Substitutions in a minibinder for a Streptomyces ATP-binding protein

The starting design is a 93-residue minibinder that rests two helices and a loop against a largely helical site on its target, an ATP-binding protein from Streptomyces. All structures and binding changes here are computed predictions, not measurements.

Target sequence, possibly one domain of the protein: MPMHTSMPTATANPITLCPLITQDVVRHPAPDGVPAPKARARLAYSFTVPGDPRSAAVARHTVRSALYGHDLAVFLDPALQVITELVTCGALFAPGQDLYYSLRWREGILRLVNWDPHSSHSDPVHAAHCTSSRKRLLLLLACVVRECGGTWGITDPTPTTEGTKVWADLPETGAKTYGKRHC

Starting binder: SEETRKAIEELAEILLEEVEYRLDAGLAKGLTKENLVDMYSAIVAYFFILEGYTVKTSKEISGNSATFTLVVSAEEDGKEVSVTLDIEISSKN

Computed backbone of the complex, before any changes:
Amino acid sequence: MPMHTSMPTATANPITLCPLITQDVVRHPAPDGVPAPKARARLAYSFTVPGDPRSAAVARHTVRSALYGHDLAVFLDPALQVITELVTCGALFAPGQDLYYSLRWREGILRLVNWDPHSSHSDPVHAAHCTSSRKRLLLLLACVVRECGGTWGITDPTPTTEGTKVWADLPETGAKTYGKRHC
Amino acid sequence: SEETRKAIEELAEILLEEVEYRLDAGLAKGLTKENLVDMYSAIVAYFFILEGYTVKTSKEISGNSATFTLVVSAEEDGKEVSVTLDIEISSKN
Repeated sequence: MPMHTSMPTATANPITLCPLITQDVVRHPAPDGVPAPKARARLAYSFTVPGDPRSAAVARHTVRSALYGHDLAVFLDPALQVITELVTCGALFAPGQDLYYSLRWREGILRLVNWDPHSSHSDPVHAAHCTSSRKRLLLLLACVVRECGGTWGITDPTPTTEGTKVWADLPETGAKTYGKRHC
Repeated sequence: SEETRKAIEELAEILLEEVEYRLDAGLAKGLTKENLVDMYSAIVAYFFILEGYTVKTSKEISGNSATFTLVVSAEEDGKEVSVTLDIEISSKN
């Protein structure tokens, strides 16, 4: 059993302001004509969880906090389900390895992206089987995204880009009516 | 050993909670009980296999309900330690 792959316990986050880090974090400091104080102006979070069955719950907590912090709770229910399916799928395809997620909102669309380090197979038959298996595992994600009127997909690795991306776009208009349709 | 049994039961609690989180959503979105049983029994079994356990699965699908059962086992000192997990998906609500 891998005894060295346990997720690190949350440790203190020392905040030390570095000019280079501060410059990278400052996004559009209130230039003329751009409303800087609006909480919904931009959401762009990235986070990592281990390929572990415990990680879906952690990811849900992270997504919930980000959505509330940016006044995007309209997305909560569909986004929590999407992230749950993404993490579970990633943990099965890259067990014990780091899984990377991106949560971004722009102009009414919330995008969730999973990246896992599962490499492409050199054998085309195995590669096709691997992709098909992911699609079967993502059936619920597909249903949630369709109900929101969104889109989703799998981007296979390329020779210069390792890993597999699974992404979902959720329109705000569809999120407002999510769960109110009878399926 | 008792330690092994407790480890299996702790992981089972995590996995079953995640299964429960998905069951109502899956049924509400029109996935069949068979889809859910096949998908989630494989997911739970795979996570136990990754931890080094032996897993046997079975399912029973009837008109109003579906169940899947996992027998999760490990061998210690020539003796088998096993835990049986039953998950029911009822046509409900």

On binder helix 1, Ile14 and Leu15 touch target Arg54 and Pro53, respectively, and Tyr21 lies against target Arg60, Gln81 and Thr84. Binder Glu18, Arg22 and Lys29 form salt bridges with target Arg60, Glu85 and Glu147, in that order. In the binder's loop, Leu31 meets target Leu139 and Leu140. On helix 2, Ile43, Tyr46 and Phe47 gather around target Leu92.

Each variant changes the baseline, meaning the best binder so far.

Does I14V/L31Y affect how the binder binds the target?

Result: It seems to, as predicted binding improves. The smaller Val14 keeps the contact with target Arg54 and adds Pro53. Tyr31 exchanges leucine's packing for a hydrogen bond to the backbone of target Leu139 and contact with Cys143. Binder Arg22 meanwhile loses its hydrogen bonds to target Thr84 and Thr88. Either substitution could supply the gain, and both enter the baseline.

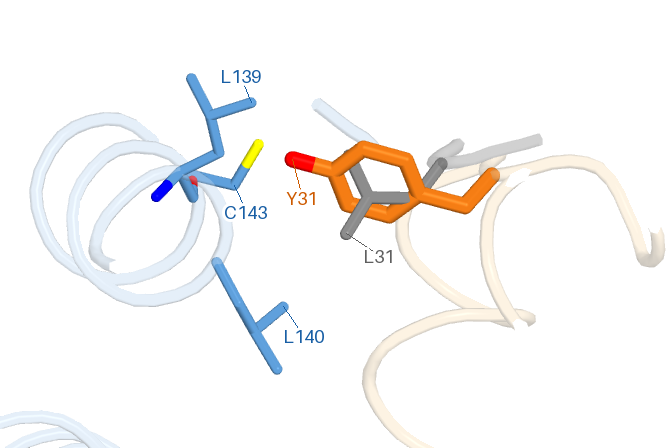
L31Y is shown beside target Leu139, Leu140 and Cys143, with the old side chain gray, the new one orange and target residues blue. Throughout, dashed lines are the polar contacts of just the one model drawn; the text goes by what most predictions agree on, which may be fewer bonds.

Does Y21K/Y40L leave binding better or worse than the baseline?

Result: Far worse, by prediction, and the binder cannot be placed reliably. Tyr21 lies against target Arg60 and Thr84, whereas Tyr40 only grazes target Leu140. Replacing a ring with a positive charge near arginine is a plausible cause, though Y40L may contribute.

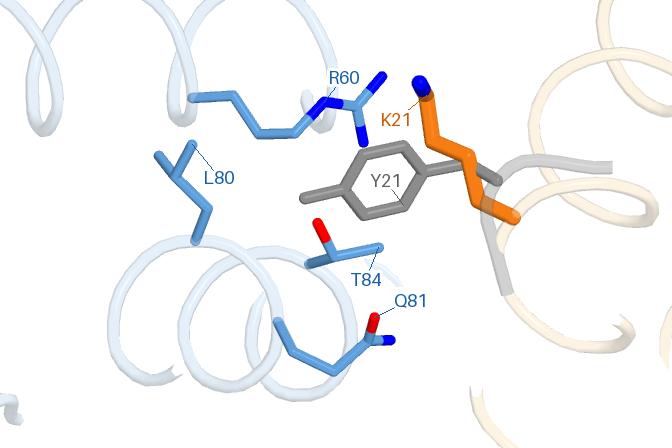
Y21K is shown with target Arg60, Leu80, Gln81 and Thr84.

In which direction does V14L/Y21K push binding?

Result: Steeply downward in the model. No dependable pose emerges. Leucine adds bulk where Val14 meets target Pro53 and Arg54, but a second loss involving Lys21 strengthens the suspicion that it is a poor neighbor for target Arg60.

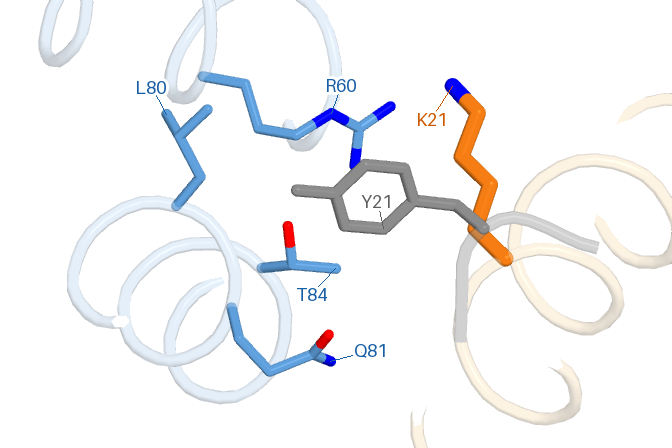
Target Arg60, Leu80, Gln81 and Thr84 appear around Y21K.

After E18S/Y46F, does binding go down?

Result: Yes, predicted binding falls sharply, leaving the pose uncertain. Serine cannot reproduce the salt bridge from Glu18 to target Arg60, while phenylalanine removes the hydroxyl from the ring touching target Leu92. The lost charge is a tempting explanation, but the two effects are not separated.

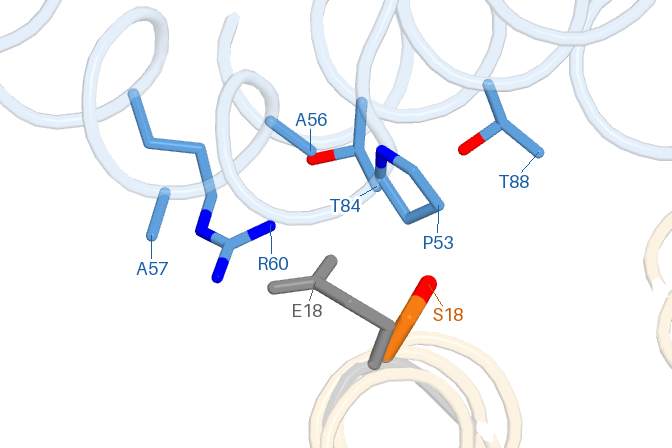
E18S is shown with target residues including Ala56, Ala57 and Arg60.

Is the Y21D/I43F variant worse at binding than the baseline?

Result: Yes, it is predicted to be much worse, with no trustworthy placement. Aspartate removes the ring lying on target Arg60 and Thr84, although its charge could suit arginine. Phenylalanine may fit poorly where Ile43 meets target Leu92 and Leu137.

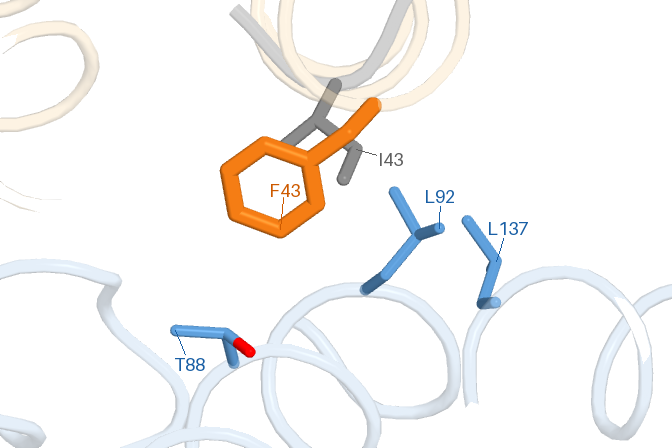
I43F is shown with target Thr88, Leu92 and Leu137.

Is R22K/F47R predicted to improve on the baseline?

Result: No, it is a large step backward, and its contacts cannot be assigned. Lysine retains the charge that Arg22 pairs with target Glu85. F47R is chemically harsher, putting a charge where Phe47 covers the mostly nonpolar patch of target Pro53, Thr88, Ala91 and Leu92.

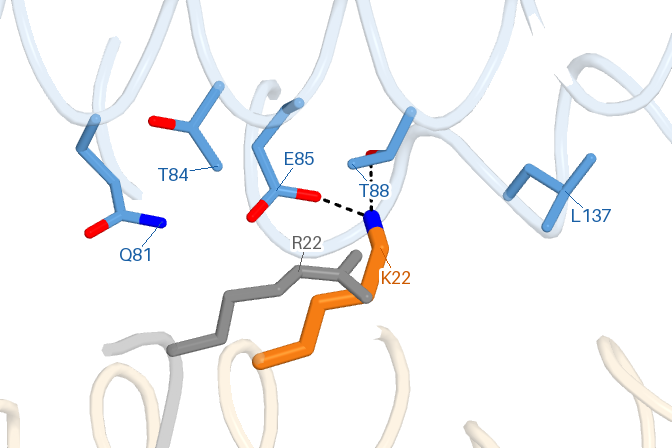
R22K is shown with target residues including Thr84, Glu85 and Thr88.

Does Y21D/A28Y affect binding?

Result: It doesn't appear to. Predicted binding is about equal, so the baseline stays. In a shifted pose, Asp21 replaces tyrosine's packing with a salt bridge to target Arg60. Ala28 has no steady contact, but Tyr28 touches target Gln81 and Leu140 and hydrogen-bonds with Gln81 and Glu85. Binder Arg22 gains a hydrogen bond to target Thr88, yet loses its Glu85 salt bridge and nears the like-charged Arg60. These gains and losses may cancel.

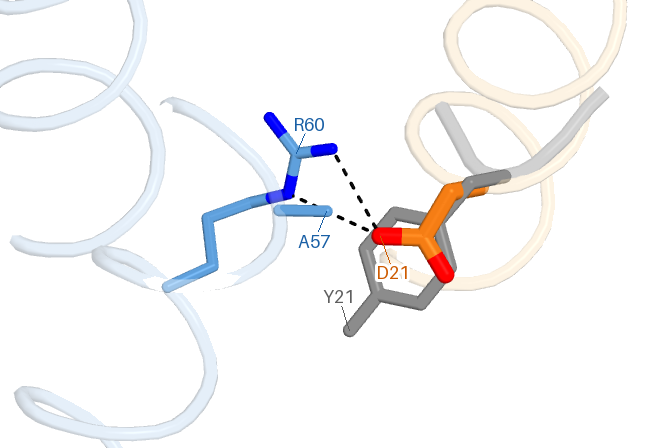
Y21D is shown with target Ala57 and Arg60, the old binder laid onto the new pose.

Does Y21K/I43F leave binding better or worse?

Result: Much worse in the model, which finds no convincing pose. Both substitutions have appeared in other large losses. Together they may disturb both helices, at target Arg60 and Thr84 for the first and Leu92 and Leu137 for the second.

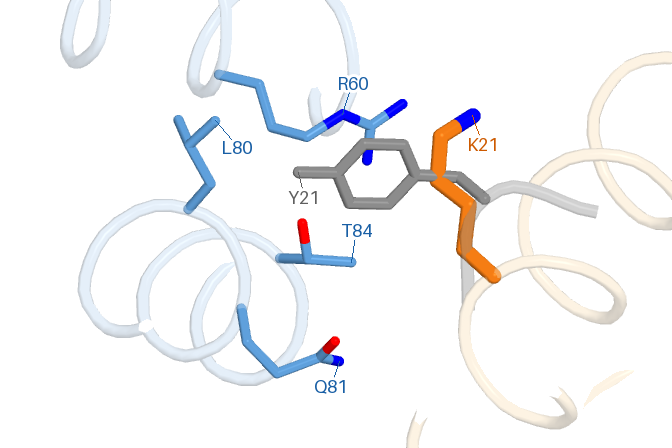
Y21K appears beside target Arg60, Leu80, Gln81 and Thr84.

In which direction does L15I/Y46F push binding?

Result: Far downward, by prediction, with the pose unresolved. Leu15 touches target Pro53 and Tyr46 touches target Leu92, but these contacts do not explain why such conservative changes cost so much. Y46F now figures in two large losses, so the earlier one cannot simply be blamed on E18S.

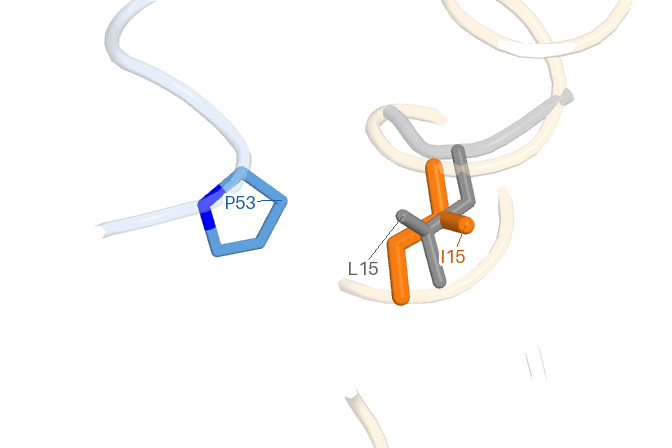
L15I is shown beside target Pro53.

After Y21H/Y31I, does binding go down?

Result: Yes, modelled binding weakens. His21 holds no steady contact where tyrosine lies on target Arg60 and Thr84. Ile31 touches target Leu139, Leu140 and Cys143 but lacks tyrosine's hydrogen bond to the Leu139 backbone. Binder Arg22 recovers its hydrogen bonds to target Thr84 and Thr88, apparently without making up the difference.

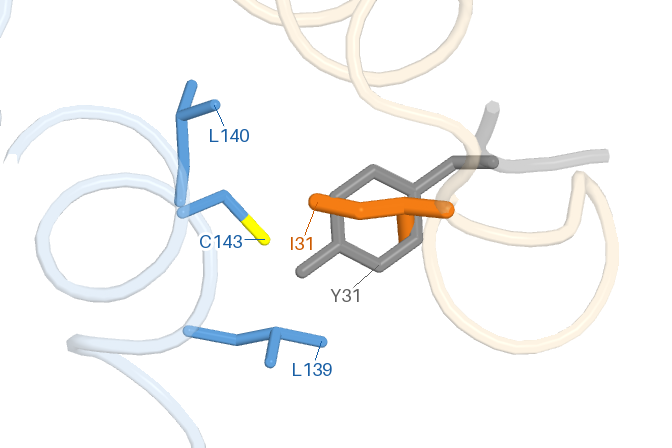
Y31I is shown with target Leu139, Leu140 and Cys143.

Is the V14A/I43F variant worse than the baseline?

Result: Yes, its computed binding is far worse. Ala14 keeps target Arg54 but loses Pro53. Phe43 touches target Thr88 instead of Leu92 and Leu137. Both substitutions give up nonpolar contacts, which probably accounts for the loss.

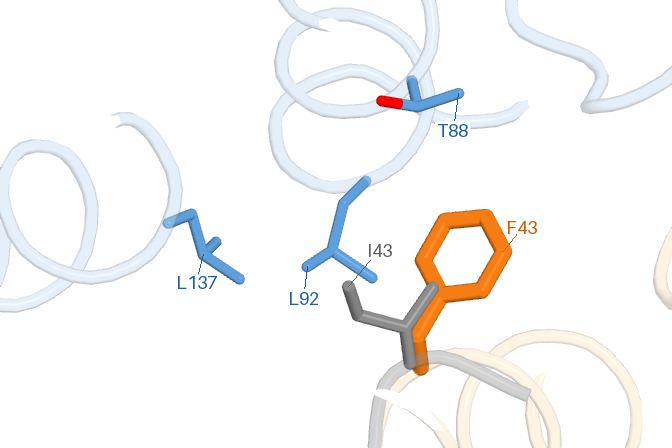
I43F appears beside target Thr88, Leu92 and Leu137.

Is A28G/I43F predicted to be an improvement?

Result: No, it is a major setback. Neither Ala28 nor Gly28 steadily touches the target, while Phe43 again trades target Leu92 and Leu137 for Thr88. The repetition suggests that isoleucine fits these leucines better than a flat ring does, although glycine may also loosen binder helix 1.

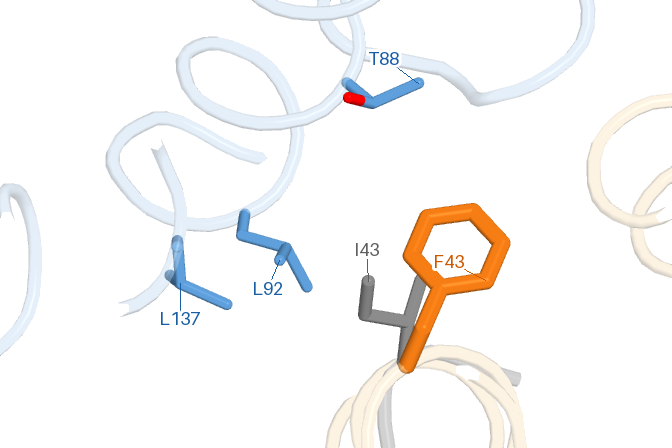
Target Thr88, Leu92 and Leu137 are drawn around I43F.

Does Y21K/A25K affect binding?

Result: It seems to, as predicted binding weakens greatly and no reliable pose remains. Beyond placing Lys21 near target Arg60, this variant puts a long, charged side chain where little Ala25 sits against target Gln81 and Leu140. Repulsion and crowding are both plausible.

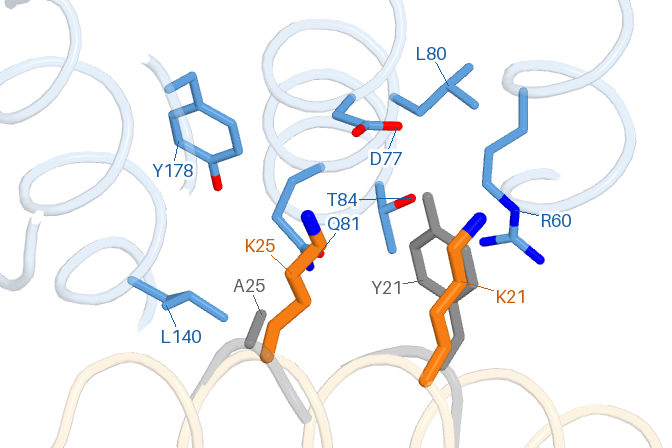
Y21K/A25K is laid onto the earlier pose, with target residues including Arg60, Gln81 and Leu140.

Does D24P/K29M leave binding better or worse?

Result: Better, by prediction, and both substitutions join the baseline. Met29 gives up lysine's salt bridge to target Glu147 and hydrogen bond to Tyr178, but lies against both residues, along with Leu140, Cys143 and Val144. This largely hydrophobic patch may prefer an uncharged chain. Position 24 has no steady contact before or after, though proline could reshape the helix. Binder Tyr31 loses its hydrogen bond to target Leu139 and its packing against Cys143.

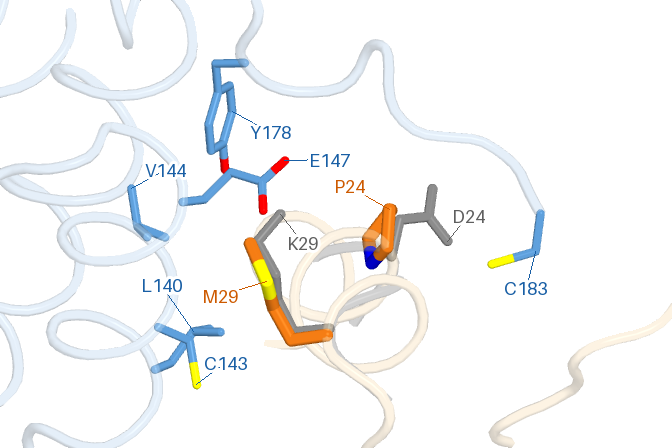
D24P/K29M is shown with target residues including Cys143, Val144, Glu147 and Tyr178.

In which direction does L11F/A25S push binding?

Result: Downward in the model. Phe11 rests on target Pro53 and Arg54, which Leu11 only brushes, and Ser25 keeps alanine's contacts while adding a hydrogen bond to target Gln81. However, binder Arg22 loses contact with target Thr84, and binder Ile43 with target Leu92. The local gains may come at the expense of the wider fit.

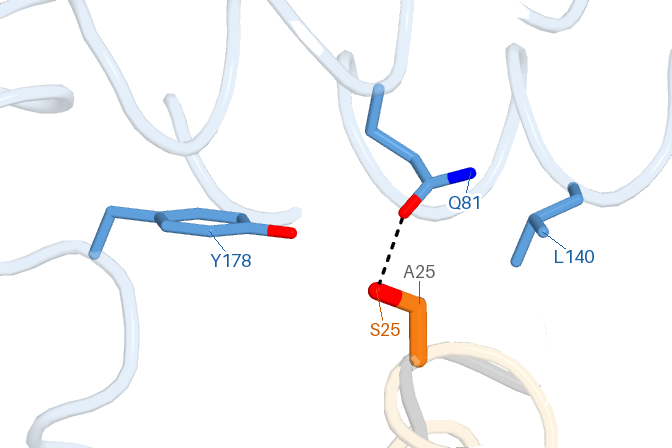
A25S is shown with target Gln81, Leu140 and Tyr178.

After L11V/E18V, does binding go down?

Result: Yes, predicted binding drops steeply, and the binder's placement is uncertain. Leu11 hardly reaches the target, so losing the Glu18 salt bridge to target Arg60 is the likelier cause. That reading also fits the variant containing E18S.

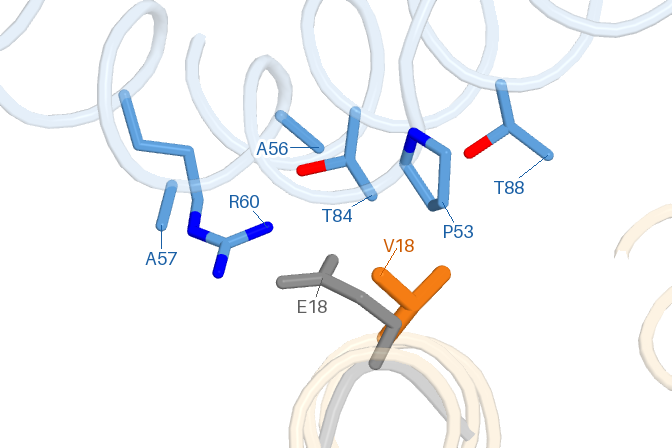
E18V is laid onto the earlier pose, with target residues including Ala56, Ala57 and Arg60.

Is the R22K/Y31W variant worse than the baseline?

Result: No, it is predicted to be better and becomes the baseline. Lys22 keeps arginine's contact with target Thr84 and salt bridge to Glu85, adding packing against Glu85 and Thr88 and a hydrogen bond to Thr88. The broader Trp31 covers target Leu139, Leu140 and Cys143, which Tyr31 by now only skims. Binder Tyr21 also gains target Gln81. Either substitution may help, and the tolerance of Lys22 here points toward F47R as the cause of the R22K/F47R loss.

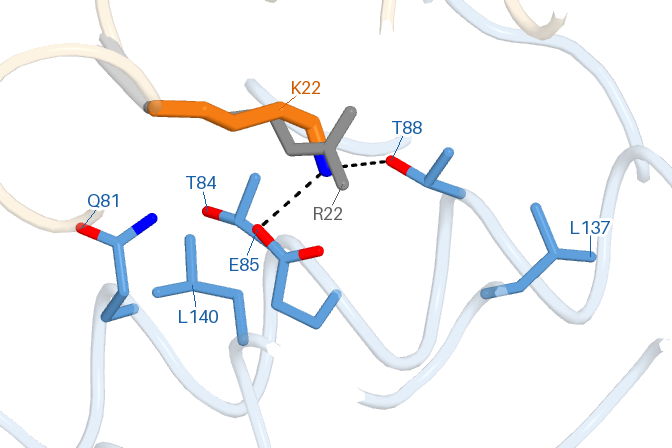
R22K appears with target residues including Thr84, Glu85 and Thr88.

Is L11Q/M29I predicted to improve on the baseline?

Result: No, it is a long step backward. The pose shifts, and Gln11, like leucine, stays at the fringe of the interface. Met29 reaches target Cys143, Val144, Glu147 and Tyr178, but Ile29 keeps only Cys143. A shorter, branched side chain seems unable to span the patch, so hydrophobicity alone is probably not enough.

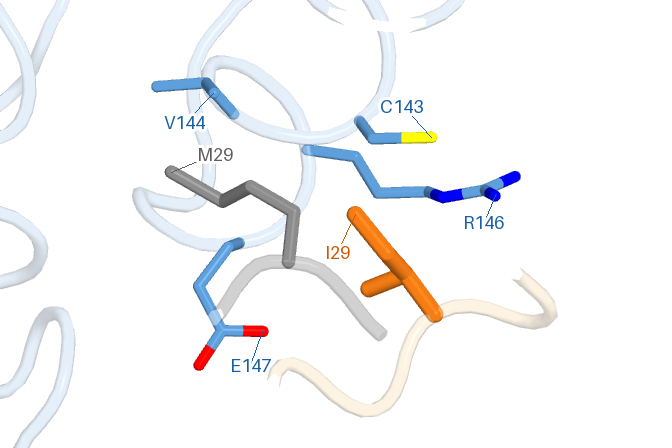
M29I is shown with target Cys143, Val144, Arg146 and Glu147, the old binder laid onto the new pose.

The best design overall carries I14V/R22K/D24P/K29M/L31W. It has a confidently modelled interface and is predicted to bind far better than the starting design.

Final binder: SEETRKAIEELAEVLLEEVEYKLPAGLAMGWTKENLVDMYSAIVAYFFILEGYTVKTSKEISGNSATFTLVVSAEEDGKEVSVTLDIEISSKN

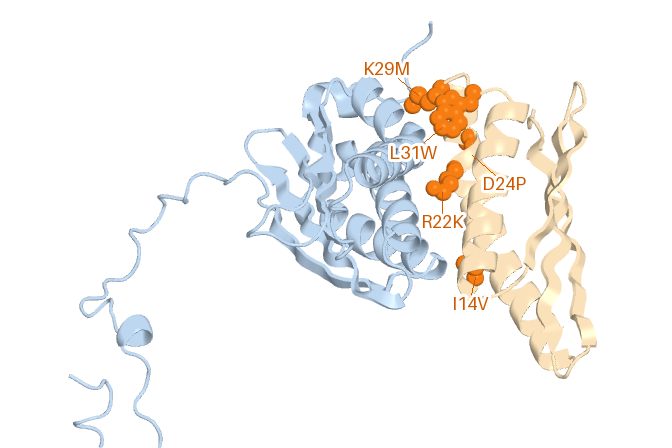
The final complex shows the target in pale blue and the binder in pale orange, with side chains that differ from the start as orange spheres.

Along binder helix 1, the predictions favor matched charges: acidic Glu18 for target Arg60, and basic Lys22 for target Glu85. Around them, nonpolar Val14 and Leu15 meet target Pro53, the Tyr21 ring covers target Arg60, Gln81 and Thr84, and small Ala25 sits against target Gln81 and Leu140. Near target Cys143, they favor a long, flexible, uncharged Met29 and a broad aromatic Trp31. On helix 2, hydrophobic Ile43, Phe47 and Leu50 surround target Leu92.

The predictions disfavor lysine at binder position 21, phenylalanine at 43, isoleucine at 29, arginine at 47, and the tested replacements of Glu18, Ala25 and Tyr46. Because substitutions come in pairs, each preference is an inference, best supported for Y21K and I43F, which accompany large predicted losses with several different partners.